# Reading a nanobody interface on a DUF2442 protein

Our target is a DUF2442 domain-containing protein from an unclassified member of the Spirochaetota; the sequence may be just one domain. The site spans strands, helices and loops, mixing acidic side chains with hydrophobic ones.

Target: MLKIKDIKWVNGYKIKVLFDGNNEKICDLSDFLEKGDFVELKDISLFKQFRNTGLSIEWPNELDLSSDTLFYIGN

Starting nanobody: QVQLVESGGGLVQAGDSLRLACAASGIYSRIYSMGWFRQAPGKEREYIARIRLGDGGAYYADSVKGRYTISRDNAKNTAYLQMNSLKPEDTANYYCAAKTGGYSAIRTPDADYWGQGTQVTVSS

Folding the sequences together gives this model.
Amino acid sequence: MLKIKDIKWVNGYKIKVLFDGNNEKICDLSDFLEKGDFVELKDISLFKQFRNTGLSIEWPNELDLSSDTLFYIGN
Amino acid sequence: QVQLVESGGGLVQAGDSLRLACAASGIYSRIYSMGWFRQAPGKEREYIARIRLGDGGAYYADSVKGRYTISRDNAKNTAYLQMNSLKPEDTANYYCAAKTGGYSAIRTPDADYWGQGTQVTVSS
Repeated sequence: MLKIKDIKWVNGYKIKVLFDGNNEKICDLSDFLEKGDFVELKDISLFKQFRNTGLSIEWPNELDLSSDTLFYIGN
Repeated sequence: QVQLVESGGGLVQAGDSLRLACAASGIYSRIYSMGWFRQAPGKEREYIARIRLGDGGAYYADSVKGRYTISRDNAKNTAYLQMNSLKPEDTANYYCAAKTGGYSAIRTPDADYWGQGTQVTVSS
């Protein structure tokens, strides 16, 4: 899996992800927030509390997305 | 495809410990996370624990926090569930689950692969 160097909040449900190799993408997570337990992240204050695990993005409510999924979503 | 084989179940006394193992085999798609669910007779399948294989991040259902520990051995594609201080209410069929898709929402039983289960029976 691709390593994630950094994750920054942009606005709404968009994050900017810097991957290893200086590849940077904007990821809109709005569609994921309609899926199962991910609906909890519609709370924007919770959404913004993400953390970079190196190979994933993780939230305090025990949800995560892999770097490969972020790369696929990103523009 | 991925095949999951659970082992380590059995009959024990209240207060005992058991260690379950789930070995994954097969071709392909990298497993993102593995987890455990349990089902007692007449009940819905209950989330227990899950682990991300890549970084070892682990999560637990409130019902087992402090008593159960999930771990992994990536060289063997195996997840382990150490169950301590077992109670009669822990009696259930324990299922291993694996997710090859790139997210971990296993608390809802949304896994790509399931094992056949291993029975754990805790007598008082």

Every structure and binding effect here is a computed prediction and may be mistaken. Numbering is sequential along each chain, with no antibody scheme. Mutations are always in the nanobody, and each variant is built on and compared with the current lead, initially the starting design.

## R30Y+Y32L+Y59L

Q: Binder R30 and Y32 rest on target M1, and Y32 also meets target D64 and S66. Binder Y59 lies against target E58 and E62. What is the net effect of R30Y+Y32L+Y59L?

A: A large predicted loss, with no reliable pose. Leucine lacks tyrosine's ring and hydroxyl, which may matter at either position.

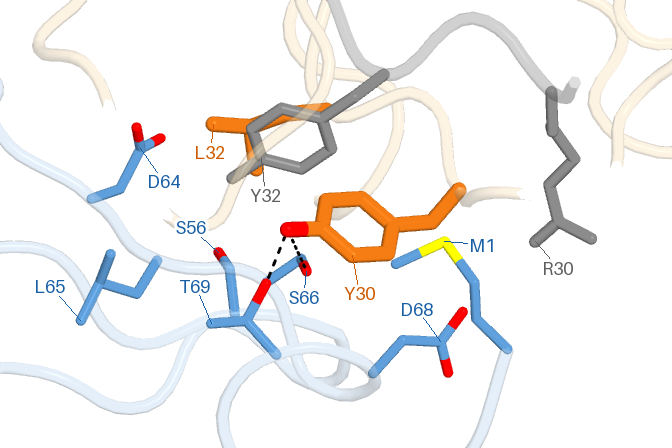
Y32L and R30Y near target M1, D64 and S66, with old side chains gray, new ones orange and target residues blue. Throughout, dashed lines are the polar contacts of just the one model drawn; the text goes by what most predictions agree on, which may be fewer bonds.

## Y32L+Y59A

Q: These binder tyrosines hydrogen-bond to target D64 and E58, respectively. What does Y32L+Y59A do to affinity?

A: It sharply reduces predicted affinity, and no convincing complex forms. Sparing binder R30 is not enough when both tyrosines go.

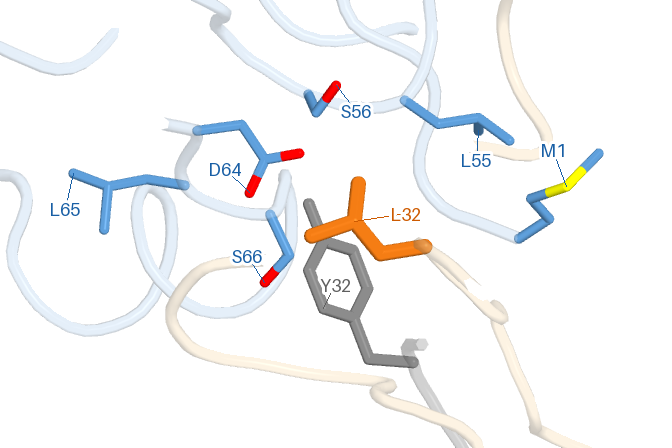
Y32L near target M1, D64 and S66.

## Y32G+R50K+R52I

Q: Binder Y32, R50 and R52 converge on target D64, the arginines through salt bridges. What is Y32G+R50K+R52I likely to do?

A: Likely diminish binding greatly. The pose is uncertain, plausibly because one carboxylate has three partners altered at once.

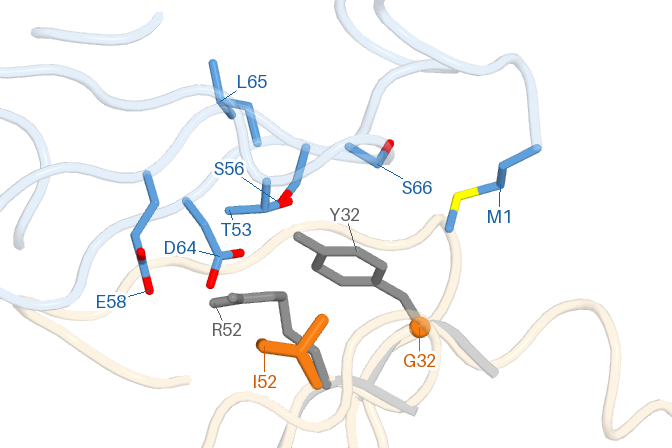
R52I and Y32G overlaid on the earlier pose, near target E58 and D64.

## R30W+Y59N+Y103F

Q: Binder R30 touches target M1, Y59 bonds to target E58, and Y103, in CDR3, nestles against target F32, F38 and L65. Say we make R30W+Y59N+Y103F: gain, loss or no real change?

A: A heavy predicted loss. Y103F removes only a hydroxyl, but without a dependable pose we cannot apportion blame.

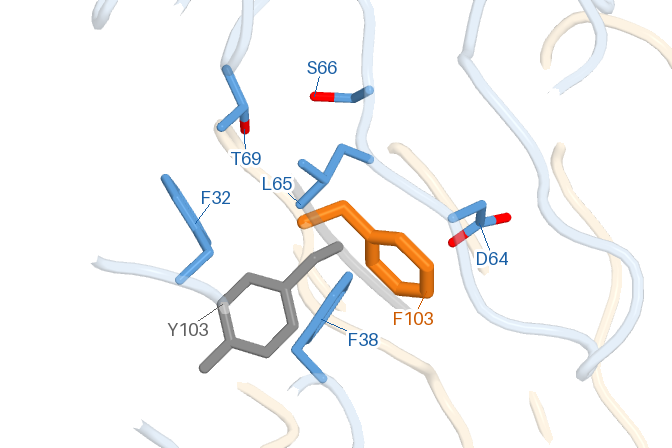
Y103F near target F32, F38 and L65.

## D55G+Y59A

Q: In CDR2, D55 hydrogen-bonds to target T53 and Y59 to target E58. Is D55G+Y59A a stronger binder, a weaker one or unchanged?

A: Weaker, in prediction. Glycine only grazes target T53, and alanine keeps contact with E62 alone. Binder R52 loses its salt bridge to target D64, though it gains a bond to S56. The shorter side chains probably leave too little polar pairing.

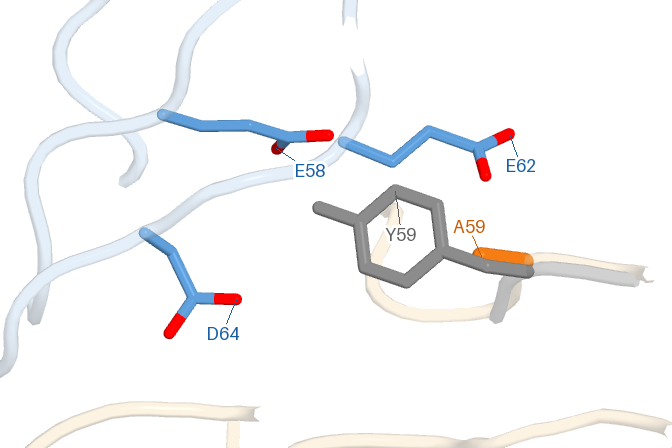
Y59A near target E58, E62 and D64.

## R50Y+D55S+Y103F

Q: Binder R50 holds target D64 and the E62 backbone, D55 bonds to target T53, and Y103 meets the hydrophobic patch. Should R50Y+D55S+Y103F keep, gain or lose binding?

A: It is expected to lose a great deal, and no clear pose emerges. Removing a positive charge beside acidic residues may contribute.

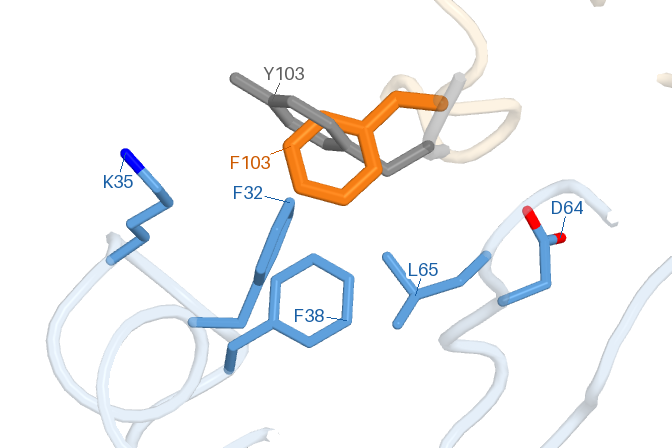
Y103F overlaid on the earlier pose, near target F32, F38 and L65.

## Y32F+G54A+I106R

Q: Binder Y32 bonds to target D64, G54 brushes target L55, and I106 has no stable partner. What is the net effect of Y32F+G54A+I106R?

A: A predicted gain, making this the current lead. Phenylalanine gives up the hydrogen bond but adds packing on target S56 and L65, while alanine still only brushes L55. Binder R106 pairs with target E40 and bonds to D37 and the N61 backbone. Framework K65 gains a salt bridge to target E62, though binder D55 loses its bond. Added charge pairing may help, but no mutation is isolated.

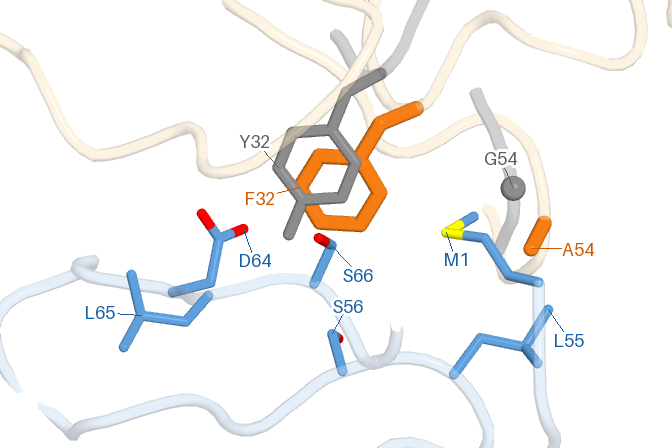
Y32F and G54A near target M1, L55, S56 and D64.

## F32Y+D55T+R106L

Q: Binder F32 packs around target D64, D55 now skims target T53, and R106 pairs with target E40. What does F32Y+D55T+R106L do to affinity?

A: Predicted affinity plummets, and the pose is unresolved. Tyrosine has already been accommodated at 32, so suspicion falls on the branched threonine or the lost positive charge.

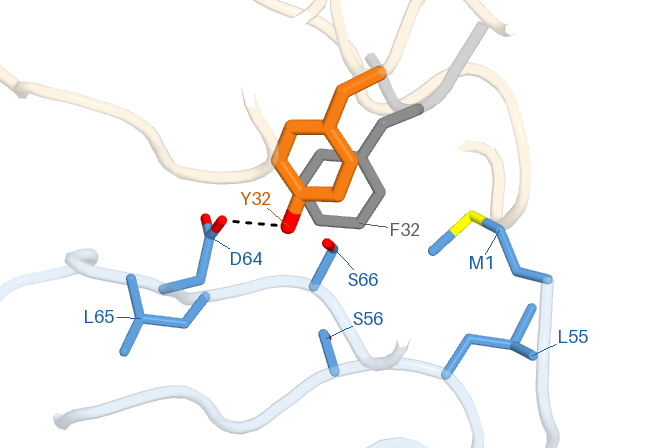
F32Y near target M1, D64 and S66.

## Y103R+R107Y

Q: Binder Y103 now lightly touches target D64 and L65, while R107 bridges target D37 and E40. What is Y103R+R107Y likely to do?

A: Likely diminish binding severely, with no trustworthy pose. The exchange may take charge from acidic partners and put it beside hydrophobic ones.

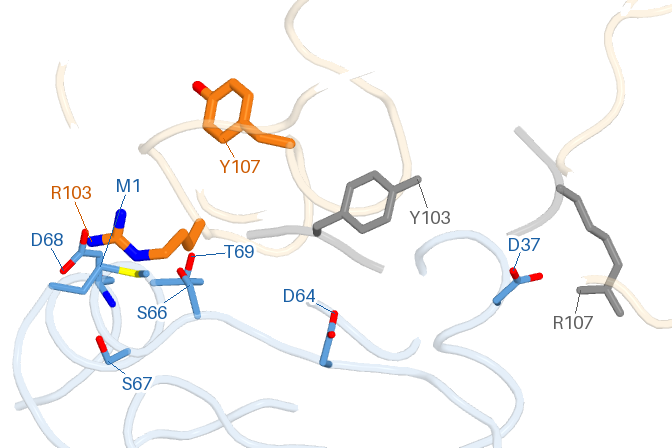
Y103R and R107Y overlaid on the earlier pose, near target D37, D64 and S66.

## D55P+G101S

Q: Binder D55 skims target T53, and G101 skims target S66 and T69. Say we make D55P+G101S: gain, loss or no real change?

A: A large predicted loss. Proline packs on target T53 and L55, serine adds little, and binder K65 loses its salt bridge. CDR3 even gains backbone bonds, so contacts explain this poorly; both mutations may restrict loop shape.

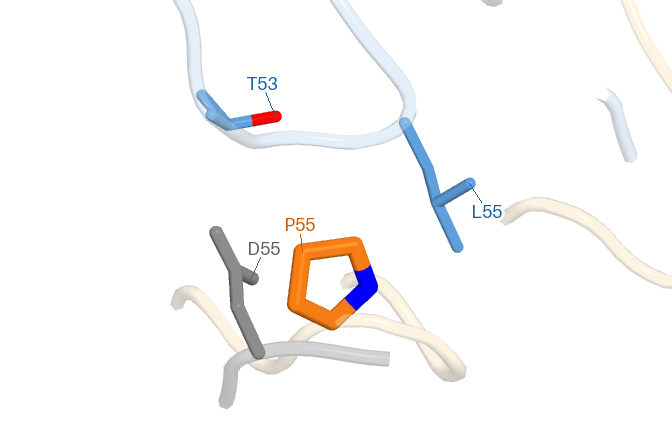
D55P near target T53 and L55.

## F32Y+R106K

Q: Binder F32 lies across target M1, S56 and D64 to S66, while R106 engages target D37, E40 and N61. Is F32Y+R106K stronger, weaker or unchanged?

A: Much stronger, as modelled, and it becomes the current lead. Tyrosine packs on target M1, D64 and S66, while lysine merely grazes D37. Binder R50 and R107 each lose a salt bridge, but D55 regains target T53, and the G102 and S104 backbones bond to target S66 and D64. Better loop seating may outweigh the lost charge pairs.

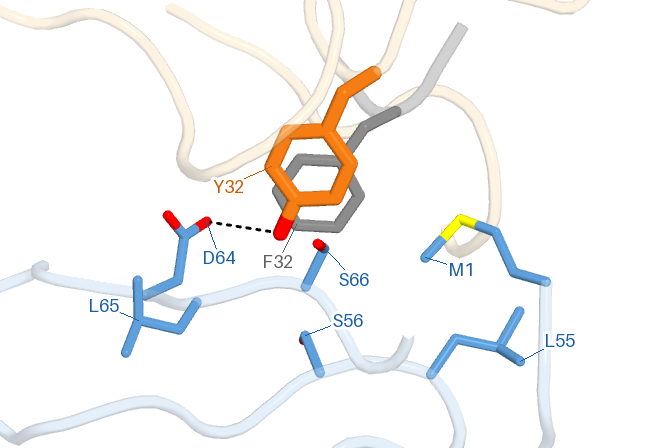
F32Y near target M1, S56, D64 and S66.

## R52Y+Y59I+R107H

Q: Binder R52 bridges target E58 and D64, Y59 bonds to target E58, and R107 pairs with target D37. Should R52Y+Y59I+R107H keep, gain or lose binding?

A: It is expected to keep about the same binding, and the lead stands. The pose shifts: Y52 packs on target T53, E58 and D64 and bonds to D64, I59 touches E62, and H107 hardly reaches D37. New packing may offset the missing salt bridges.

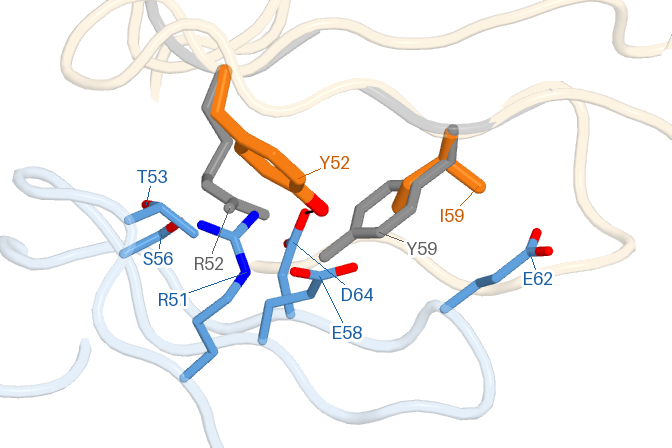
R52Y and Y59I near target T53, E58, E62 and D64, with the old binder overlaid on the new pose.

## Y32Q+G102I+Y103F

Q: Binder Y32 covers target M1, D64 and S66, G102 bonds to the target S66 backbone, and Y103 meets target F32, F38 and L65. What is the net effect of Y32Q+G102I+Y103F?

A: A large predicted loss. In a shifted pose, glutamine bonds to target S66, isoleucine packs on target F32 and L65, and phenylalanine keeps only target F32. Backbone bonds from binder 102 and 104 vanish, suggesting that bulk at 102 displaces the loop.

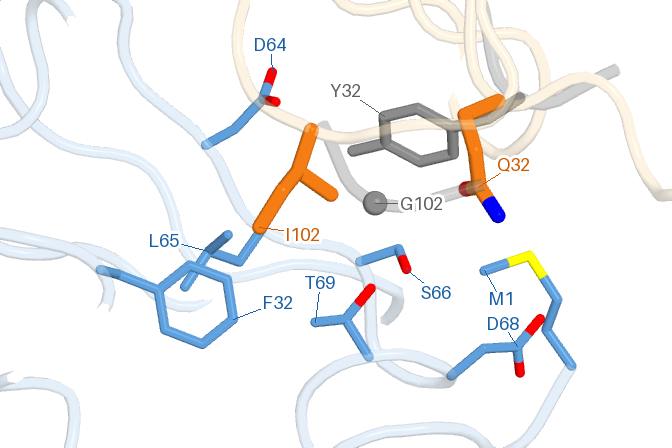
G102I and Y32Q near target F32, L65 and S66.

## D55E+G102P+Y103E

Q: Binder D55 bonds to target T53, G102 to target S66, and Y103 lies on the hydrophobic patch. What does D55E+G102P+Y103E do to affinity?

A: It greatly reduces predicted affinity, leaving no credible pose. Proline lacks a backbone NH, and glutamate probably suits neither that patch nor its acidic surroundings.

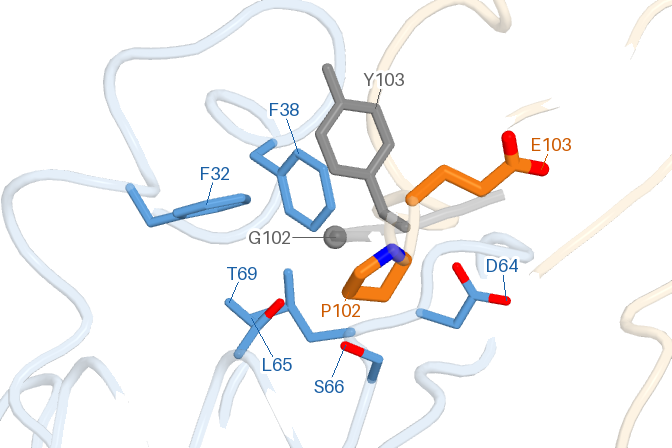
G102P and Y103E overlaid on the earlier pose, near target F32, F38 and S66.

## Y32N+Y59F

Q: Binder Y32 packs on target M1, D64 and S66, and Y59 bonds to target E58. What is Y32N+Y59F likely to do?

A: Likely diminish binding steeply, with the pose in doubt. One position loses its ring and the other its hydroxyl; either could matter.

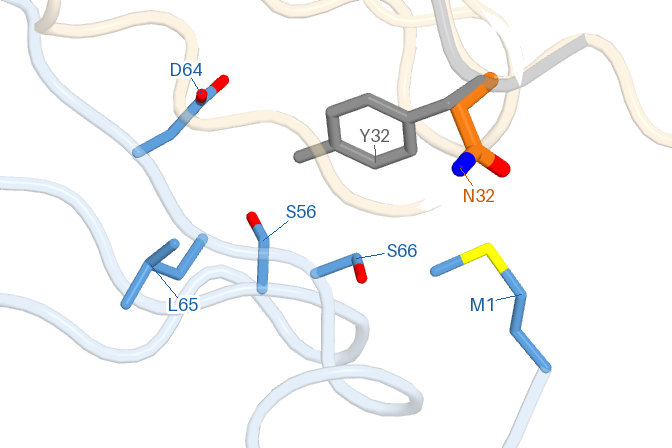
Y32N overlaid on the earlier pose, near target M1, D64 and S66.

## R52I+A54G

Q: Binder R52 bridges target E58 and D64, while A54 brushes target M1 and L55. Say we make R52I+A54G: gain, loss or no real change?

A: A major predicted loss, with no settled pose. Glycine was accommodated at the start, so isoleucine is the likelier cause: unlike arginine or tyrosine, its side chain cannot hydrogen-bond to a carboxylate.

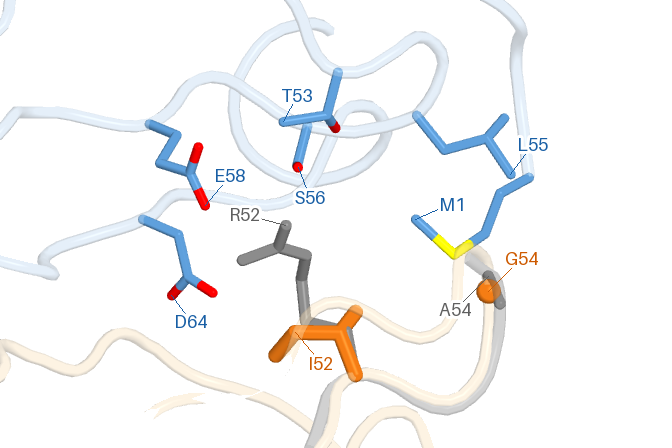
R52I and A54G overlaid on the earlier pose, near target L55, E58 and D64.

## R50Y+Y59R

Q: Binder R50 bonds to the target E62 backbone, and Y59 lies on target E58 and E62. Is R50Y+Y59R stronger, weaker or unchanged?

A: Far weaker, in prediction. Yet Y50 bonds to target D64, and R59 pairs with target E58 and bonds to the E62 backbone. These attractive contacts do not account for the result.

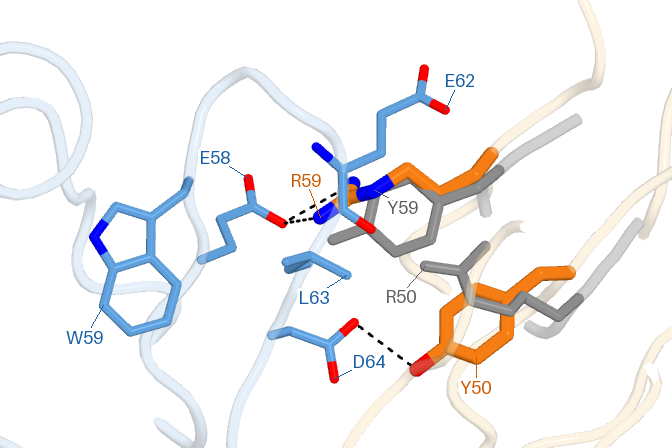
Y59R and R50Y near target E58, E62 and D64.

## L53T+A105S+A111Y

Q: Binder L53, in CDR2, and A105 and A111, in CDR3, have no lasting target contacts. Should L53T+A105S+A111Y keep, gain or lose binding?

A: It is expected to gain, and it becomes the current lead. The new residues have no lasting contacts either, so any benefit is presumably indirect, perhaps through loop shape.

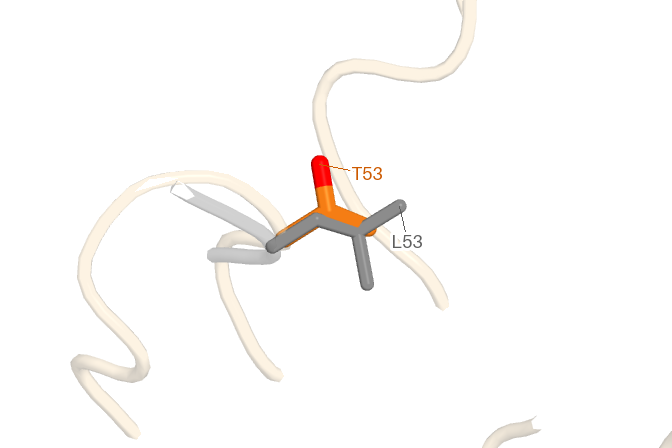
L53T, with no target residue close enough to draw.

## Y32F+Y103L+R107G

Q: Binder Y32 bonds to target D64, Y103 rests on target F38, and R107 touches target G36 and pairs with D37. What is the net effect of Y32F+Y103L+R107G?

A: A large predicted loss. Phenylalanine keeps packing without the hydrogen bond, leucine touches target F32 and F38, and glycine makes no stable contact. Losing two polar links may be the cost, although an earlier lead tolerated phenylalanine at 32.

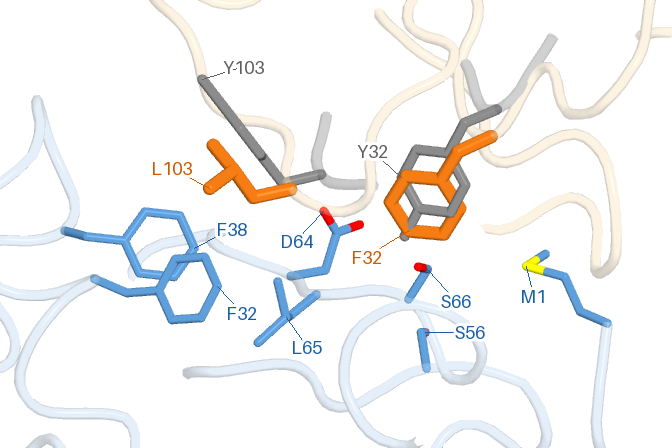
Y32F and Y103L near target F32, F38 and D64.

## What the target asks of a binder

The best design overall is the L53T+A105S+A111Y variant, which also carries G54A and I106K relative to the start. It has a confidently modelled interface and is predicted to bind far better than the starting nanobody.

Final nanobody: QVQLVESGGGLVQAGDSLRLACAASGIYSRIYSMGWFRQAPGKEREYIARIRTADGGAYYADSVKGRYTISRDNAKNTAYLQMNSLKPEDTANYYCAAKTGGYSSKRTPDYDYWGQGTQVTVSS

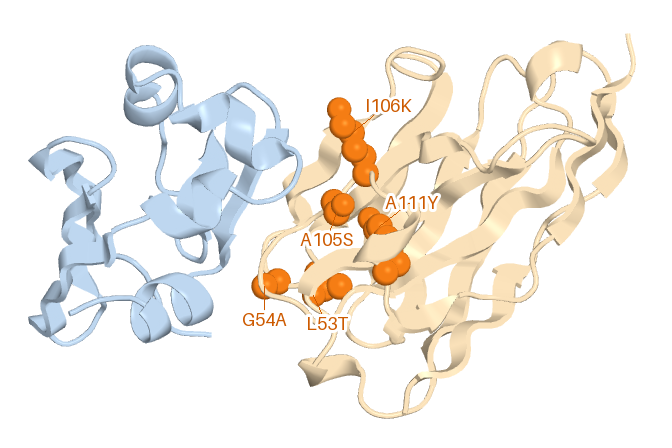
The final complex, with the target pale blue, the binder pale orange and side chains that differ from the start as orange spheres.

The predictions favor surrounding target D64 with hydrogen-bond partners: binder Y32, R52 and S104. Position 32 appears to need a ring, preferably tyrosine. Position 52 suits arginine, with tyrosine tolerated in one shifted pose. Nearby, they favor binder R50, Y59 and K65 facing the acidic E58 to E62 stretch, and binder D55 bonding to target T53.

In CDR3, they favor glycine at 102 for backbone pairing with target S66, tyrosine at 103 against target F38, and arginine at 107 beside target D37. They disfavor nonaromatic residues at 32, isoleucine at 52, replacing D55, bulk or proline at 102, and charge at 103. Because mutations always came in groups, these preferences remain inferences, and extra contacts alone do not ensure better predicted binding.